Fitting a minibinder to a nuclear transport factor 2 family protein

A tryptophan sits on a helix of our target, a nuclear transport factor 2 family protein from Piscinibacter. The helix continues through a run of mostly nonpolar side chains dotted with arginines, and nearby loops and strands complete the site. Against this surface we have a helical minibinder of 89 residues.

The target: MHEPPATLTRRHLLLLALPAACSRDDPQAALEATVQRLQDALEARDSAAVLALLDRGAVVQGEPGREWARRTMTLVFLRYPNVRIVAPVRRSTVDPTAPHLGLTEAQVLLVGAQGLLPERVEPYAVRLRWQREDGQWRLLGLEWS

The starting binder: SSERLAESSGASSGFGNFFRMFQRIREAARRRGRDEEERRRIFRRIMSRFGDVEDRLKDELESGREYTPEEVAEYLDRQLEEIIREAEQ

Here is the predicted structure of the unmutated complex.
Amino acid sequence: MHEPPATLTRRHLLLLALPAACSRDDPQAALEATVQRLQDALEARDSAAVLALLDRGAVVQGEPGREWARRTMTLVFLRYPNVRIVAPVRRSTVDPTAPHLGLTEAQVLLVGAQGLLPERVEPYAVRLRWQREDGQWRLLGLEWS
Amino acid sequence: SSERLAESSGASSGFGNFFRMFQRIREAARRRGRDEEERRRIFRRIMSRFGDVEDRLKDELESGREYTPEEVAEYLDRQLEEIIREAEQ
């Protein structure tokens, strides 16, 4: 009788399978990670990384806005080296009836070039719409008020 | 109060300036356009012309020209005001 103890082997297999399956099939966690990547890219002034997260047809306030985003980001990174984006309230949700669609809602303070004070008293209410294609979330729309 | 905050901070993030300029273009198109389709056409025309100004400024900054954040904001504000005025004629 040289069969290994089934109890120990079964427990290890179950533990290894659960984390891998959950991480690969969790669009909510992937969305949250993508939103963090966007914020990190903006803070790092990594224009290529930011643009890679934007859908080709990305809209801003309801208008085609990818080129505006590219031009704006380029000028800000060239001239405002200490820009900070403070988003203390940020929540992302995958649409339960359309899991390829996501929404991020945030209250965002834009802090000036010296990094000391926000540009306005009230935060911007920012909404980001996301679309998932081939396992990747891309920004579909940006709105603020 | 937002005017007071901008004055007291003495600096701008740059993103906020561009958000305000975007809103100015939208408002100008809304004043002129009679329906949503015309408003989008006007918006895109103004944005395209303003984009040319932004691209030129980018080239100047990359060439080593020195502008303060305030000088950049003032220049873009004047250019946008002129573009909007011409579009409203």

All the structures and outcomes here come from computation, with no experiment behind them. Each variant makes one or two changes to the binder and is compared with the parent, the best design up to that point.

We begin with Thr68→Ser, in the binder's loop before helix 4, where threonine only grazes the target's Arg79. The variant underperforms in silico. Serine grazes the same arginine, so the contacts offer no explanation.

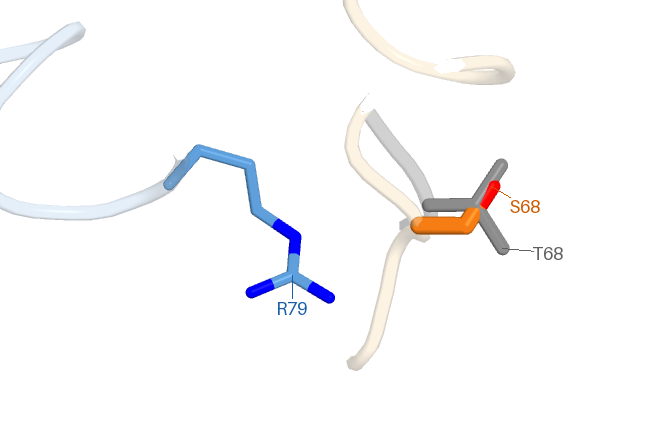
Thr68→Ser beside the target's Arg79, with the old side chain in gray, the new one in orange and target residues in blue. Throughout, dashed lines are the polar contacts of just the one model drawn; the discussion ignores those that don't recur across predictions.

Ala6→Arg lies in helix 1, where alanine has no lasting contact with the target. This ranks worse. Arginine finds no steady partner either, and although the binder's Phe15 gains a backbone hydrogen bond to the target's Glu119, nothing at the interface accounts for the drop.

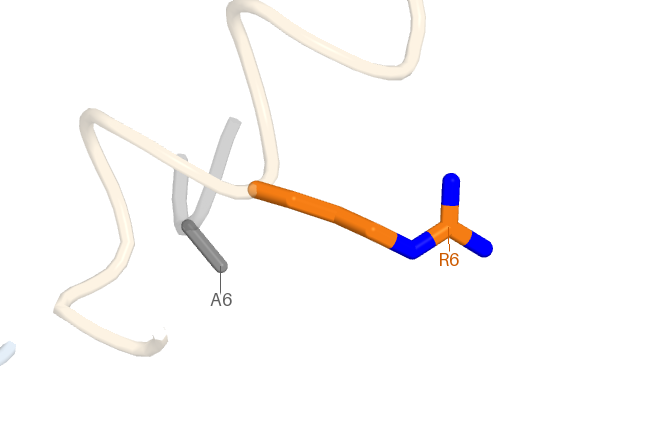
Ala6→Arg, with the old binder laid onto the new pose and no target residue near enough to draw.

In helix 3, Glu62 rests against the target's Leu78, and the change is Glu62→Asp. It is computed to be strongly unfavorable. Aspartate hardly reaches the leucine, and the binder's Phe19 loses the target's Leu110. Since the charge is the same, glutamate's extra methylene probably matters, both for packing and for favoring a helix.

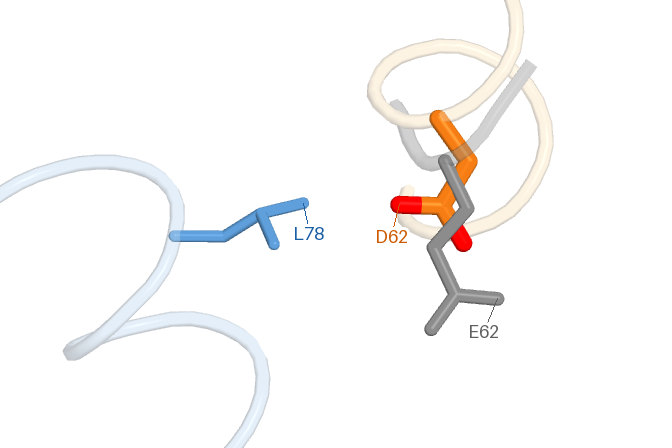
Glu62→Asp beside the target's Leu78.

Now take Phe19→Trp together with Leu57→Val. Phe19, in helix 2, nestles among the target's Trp68, Leu110, Tyr124 and Trp144, while Leu57, in helix 3, leans on the target's Leu75. The pair ranks far worse, and no reliable pose emerges. An indole may be too large for that aromatic pocket, but we cannot separate its effect from the valine's.

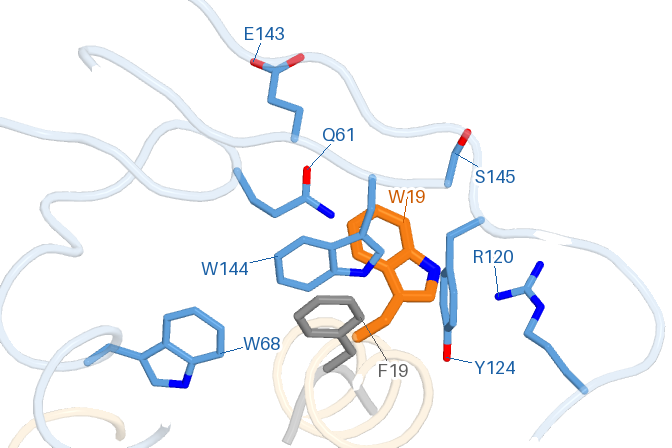
Phe19→Trp, with the variant laid onto the earlier design's pose, among target residues including Trp68, Tyr124 and Trp144.

Phe18→Tyr and Phe22→Leu both fall in helix 2. The first phenylalanine covers the target's Thr72, Leu75 and Val76, and the second meets its Val60, Gln61, Trp68 and Trp144. This variant underperforms badly in silico, and its placement on the target is uncertain. A hydroxyl on a largely nonpolar patch could be responsible, as could the loss of a ring beside the tryptophans.

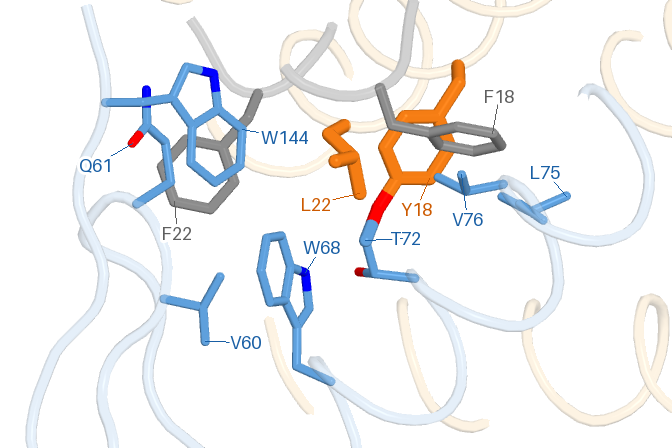
Phe18→Tyr and Phe22→Leu, with the target's Val60, Gln61, Trp68, Thr72, Leu75, Val76 and Trp144.

Next, Gly14→Tyr is combined with Glu62→Asp. Gly14, in helix 2, brushes the target's Val76 and Tyr80, and Glu62 lies on its Leu78. The result ranks far worse. The new tyrosine does pack against the target's Tyr80, but aspartate again falls short, and the binder's Val72 loses the target's Arg79. Aspartate alone was already very costly, so we learn little about the tyrosine.

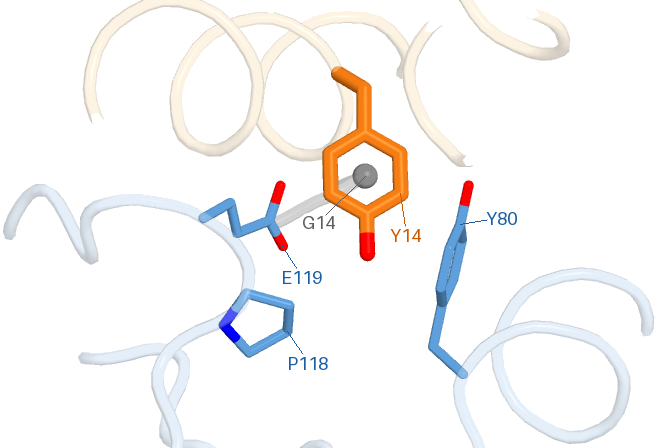
Gly14→Tyr, with the old binder laid onto the new pose, near the target's Tyr80, Pro118 and Glu119.

Phe18→Leu, on its own, replaces the ring that spans the target's Thr72, Leu75 and Val76. The change is computed to be highly unfavorable. Leucine keeps only the threonine, and the pose shifts. The binder's Gly14 gains a backbone hydrogen bond to the target's Tyr80, while its Pro69 loses one and its Phe19 leaves the target's Leu110. The breadth of the ring seems to help seat the whole binder.

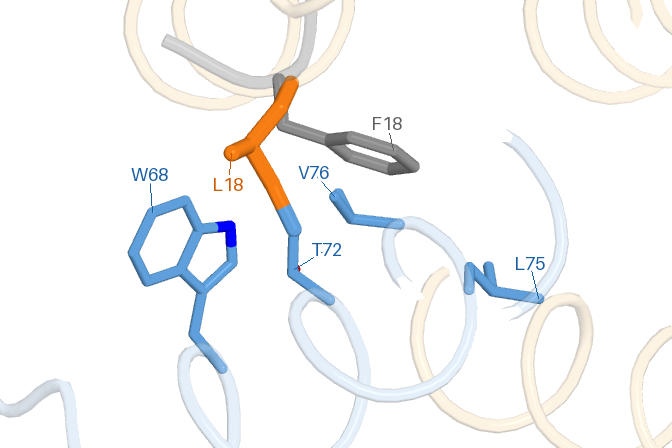
Phe18→Leu beside the target's Trp68, Thr72, Leu75 and Val76.

Consider Gly16→Leu with Glu54→Leu. Gly16, in helix 2, lightly touches the target's Leu110 and Tyr124. Glu54, in helix 3, packs against the target's Arg71 and Leu75 and forms a salt bridge with that arginine. Together they rank worse. Leu16 has no steady contact, while Leu54 adds the target's Trp68 and the binder's Asp55 takes up a bridge to Arg71. However, the binder's Phe15 and Phe19 both lose packing, which suggests that one or both changes unsettle helix 2.

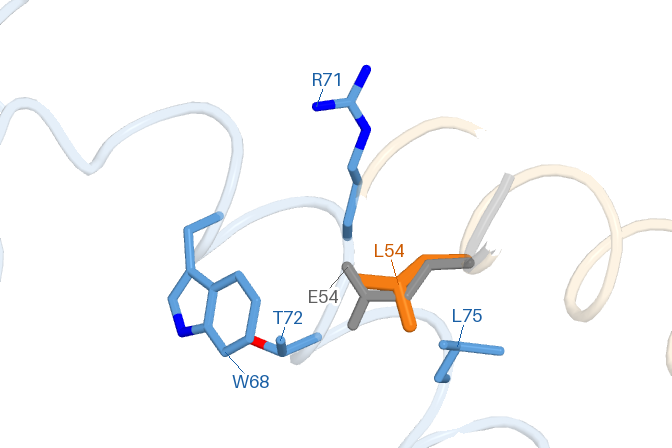
Glu54→Leu with the target's Trp68, Arg71, Thr72 and Leu75.

With Phe19→Leu we return to the pocket formed by the target's Trp68, Leu110, Tyr124 and Trp144. The variant underperforms the parent in silico. Leucine holds the aromatic partners but misses Leu110, and the binder's Phe15 slips off the target's Val83. A smaller aliphatic side chain apparently fills this pocket less completely.

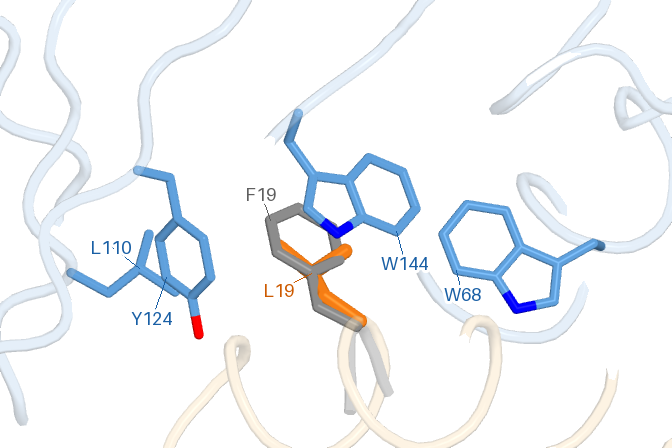
Phe19→Leu among the target's Trp68, Leu110, Tyr124 and Trp144.

Leu57→Ile swaps the helix 3 leucine that lies on the target's Leu75 for its isomer. It ranks far worse. Isoleucine scarcely touches Leu75. Branching at the beta carbon puts its bulk nearer the backbone, which likely suits both the contact and the helix less well.

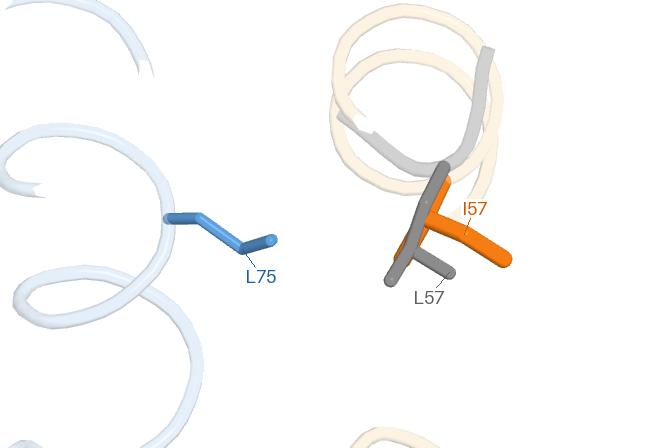
Leu57→Ile beside the target's Leu75.

In helix 4, Val72 packs against the target's Arg79, and here the change is Val72→Phe. This variant outperforms the parent in silico and takes its place. The ring keeps Arg79 and extends to the target's Leu75 and Tyr80. The binder's Glu54 gains a hydrogen bond to the target's Thr72, although Pro69 gives up its hold on Tyr80. Phenylalanine plausibly covers surface that valine is too short to reach.

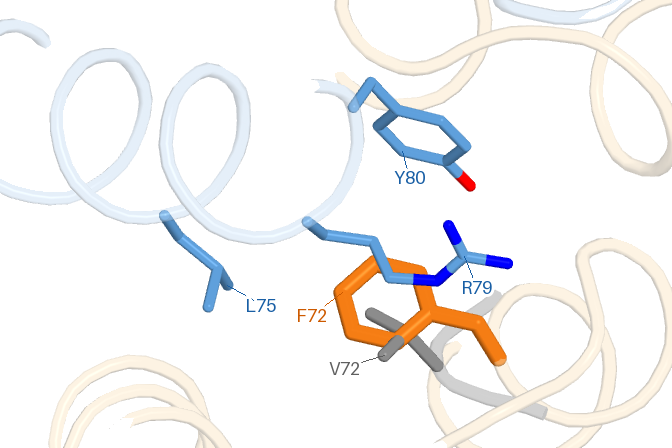
Val72→Phe with the target's Leu75, Arg79 and Tyr80.

On that new parent comes Phe43→Leu, in helix 3, where the ring lies against Glu63 in a target loop. The change is computed to be strongly unfavorable, and no trustworthy pose is found. So modest a contact hardly explains this, though the ring may also support the binder's own fold.

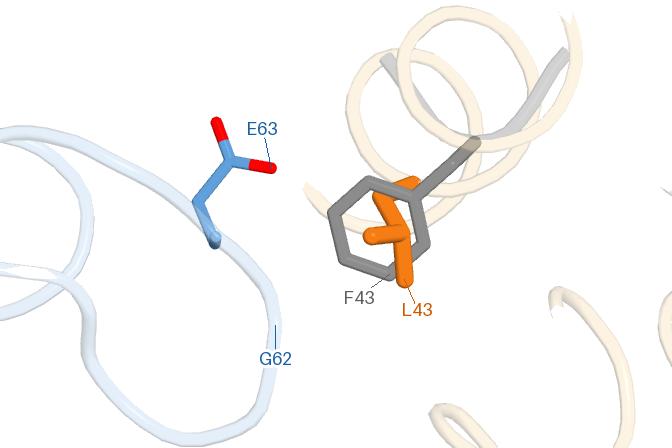
Phe43→Leu near the target's Gly62 and Glu63.

Ser12→Lys and Pro69→Leu arrive together. Ser12, in the loop before helix 2, skims the target's Gly112 and Glu119, and Pro69, in helix 4, now only skims its Arg79 and Tyr80. The combination ranks far worse. Lysine finds no stable partner. Leucine packs on the target's Tyr80, but the binder's Phe72 loses both that tyrosine and Leu75. Leucine may be displacing the ring, though the lysine could share the blame.

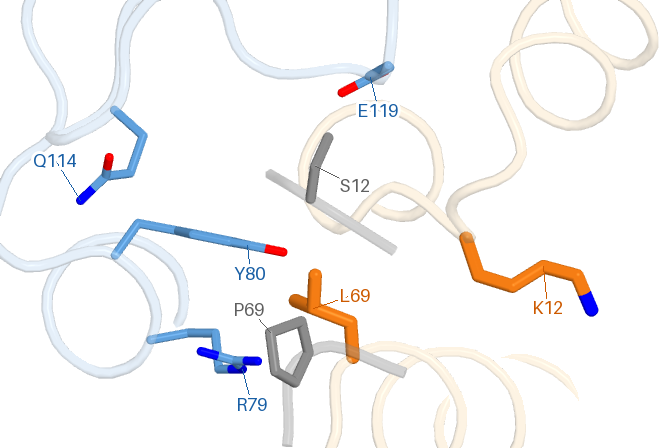
Pro69→Leu and Ser12→Lys, with the target's Arg79, Tyr80, Gln114 and Glu119.

Phe15→Tyr adds a hydroxyl to a helix 2 ring surrounded by the target's Thr72, Met73, Val76, Phe77, Val83, Ile85 and Leu110. In silico it underperforms by a wide margin, with no dependable pose. This greasy pocket probably offers the hydroxyl neither room nor a hydrogen-bonding partner.

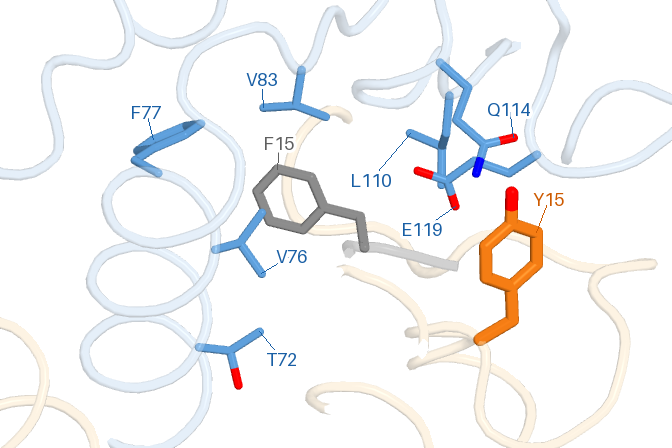
Phe15→Tyr, with the variant laid onto the earlier design's pose, among target residues including Val76, Phe77, Val83 and Leu110.

Phe72→Tyr makes the same substitution in helix 4, on the ring that meets the target's Leu75, Arg79 and Tyr80. It ranks far worse. Tyrosine keeps the same neighbors, so the contacts leave this unexplained. The cost of stripping water from the hydroxyl is one possibility.

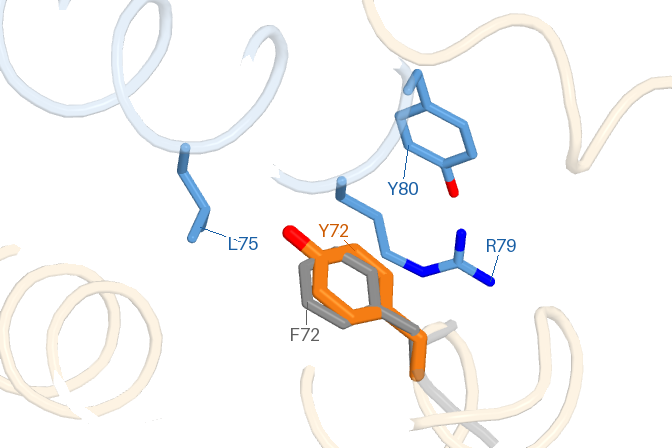
Phe72→Tyr with the target's Leu75, Arg79 and Tyr80.

Now we pair Phe22→His with Lys58→Ala. Phe22 touches the target's Val60, Gln61, Trp68 and Trp144, and Lys58, in helix 3, lies along its Thr74. The pair is computed to be favorable and becomes the parent. Histidine retains all but Val60, while alanine makes only glancing contact with the target's Thr74, Leu75 and Leu78. The binder's Arg44 gains a salt bridge to the target's Glu63 and packs on its Pro64. The binder's Phe15 trades the target's Leu110 for Leu42, and the hydrogen bond from Glu54 disappears. A more polar ring may suit the glutamine, or removing a lysine may ease repulsion from the target's arginines, but neither change is tested alone.

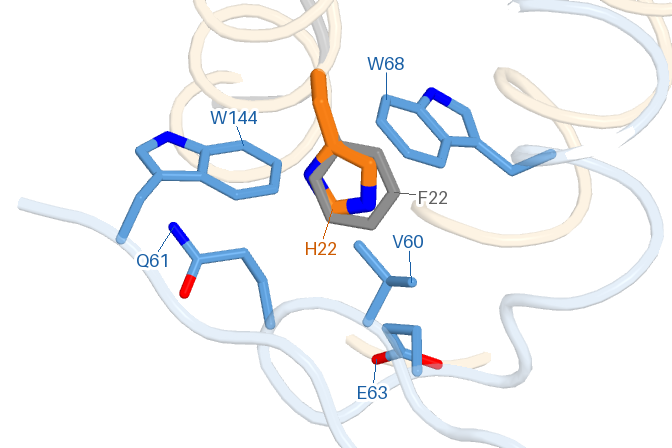
Phe22→His among the target's Val60, Gln61, Glu63, Trp68 and Trp144.

Leu57→Val, this time by itself, shortens the side chain resting on the target's Leu75. The variant ranks worse. Valine keeps that contact, but the binder's distant loop rearranges: Ser12 loses a backbone hydrogen bond to the target's Ala113, and Ser13 leaves the target's Leu110 and Glu119, despite gains at the binder's Phe15 and Gly16. As with isoleucine, beta branching may be the difficulty.

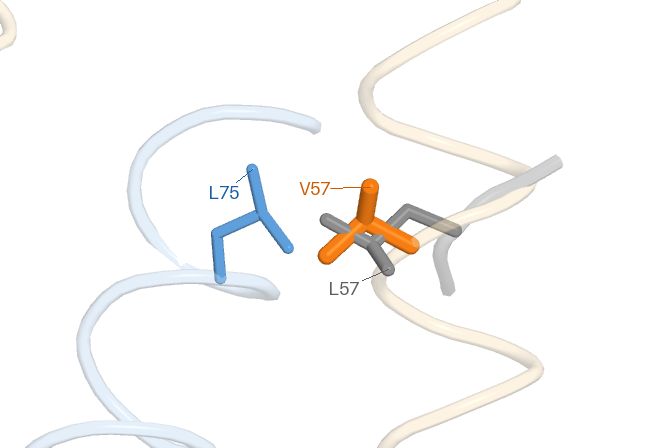
Leu57→Val beside the target's Leu75.

The best design overall therefore carries Phe22→His, Lys58→Ala and Val72→Phe. It ranks far better than the start, and its interface is predicted with confidence.

Its sequence: SSERLAESSGASSGFGNFFRMHQRIREAARRRGRDEEERRRIFRRIMSRFGDVEDRLADELESGREYTPEEFAEYLDRQLEEIIREAEQ

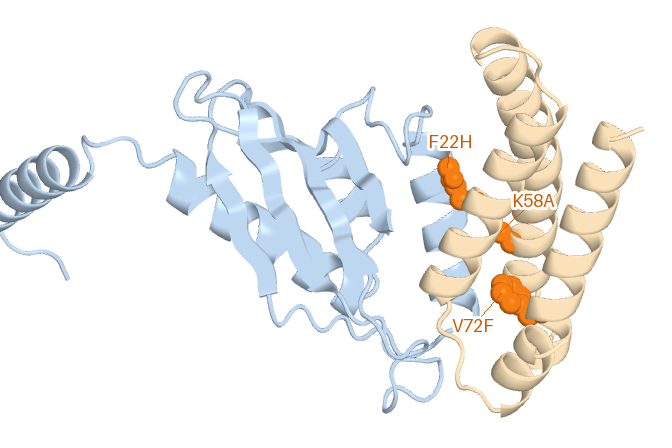
The final complex, with the target in pale blue, the binder in pale orange and the side chains that differ from the start as orange spheres.

So what does this target want? The predictions favor a row of rings on the binder's helix 2: Phe15 in the pocket around the target's Val76, Phe77 and Val83, Phe18 across its Thr72, Leu75 and Val76, and Phe19 among its Trp68, Tyr124 and Trp144. Binder position 22 accepts histidine, at least alongside Ala58. On helix 3, they favor keeping Phe43, with Leu57 against the target's Leu75 and the full length of Glu62 against its Leu78. On helix 4, they favor Phe72 spanning the target's Leu75, Arg79 and Tyr80.

Around this core, the final model pairs opposite charges: the binder's Glu54, Asp55, Arg44 and Arg20 meet the target's Arg71, Arg70, Glu63 and Glu119, respectively, though none of these bridges is tested in isolation. In the binder, the predictions argue against tyrosine at 15 or 72, leucine at 18, 19 or 43, beta branching at 57 and aspartate at 62. On this surface, even a conservative change can be computed to cost a great deal.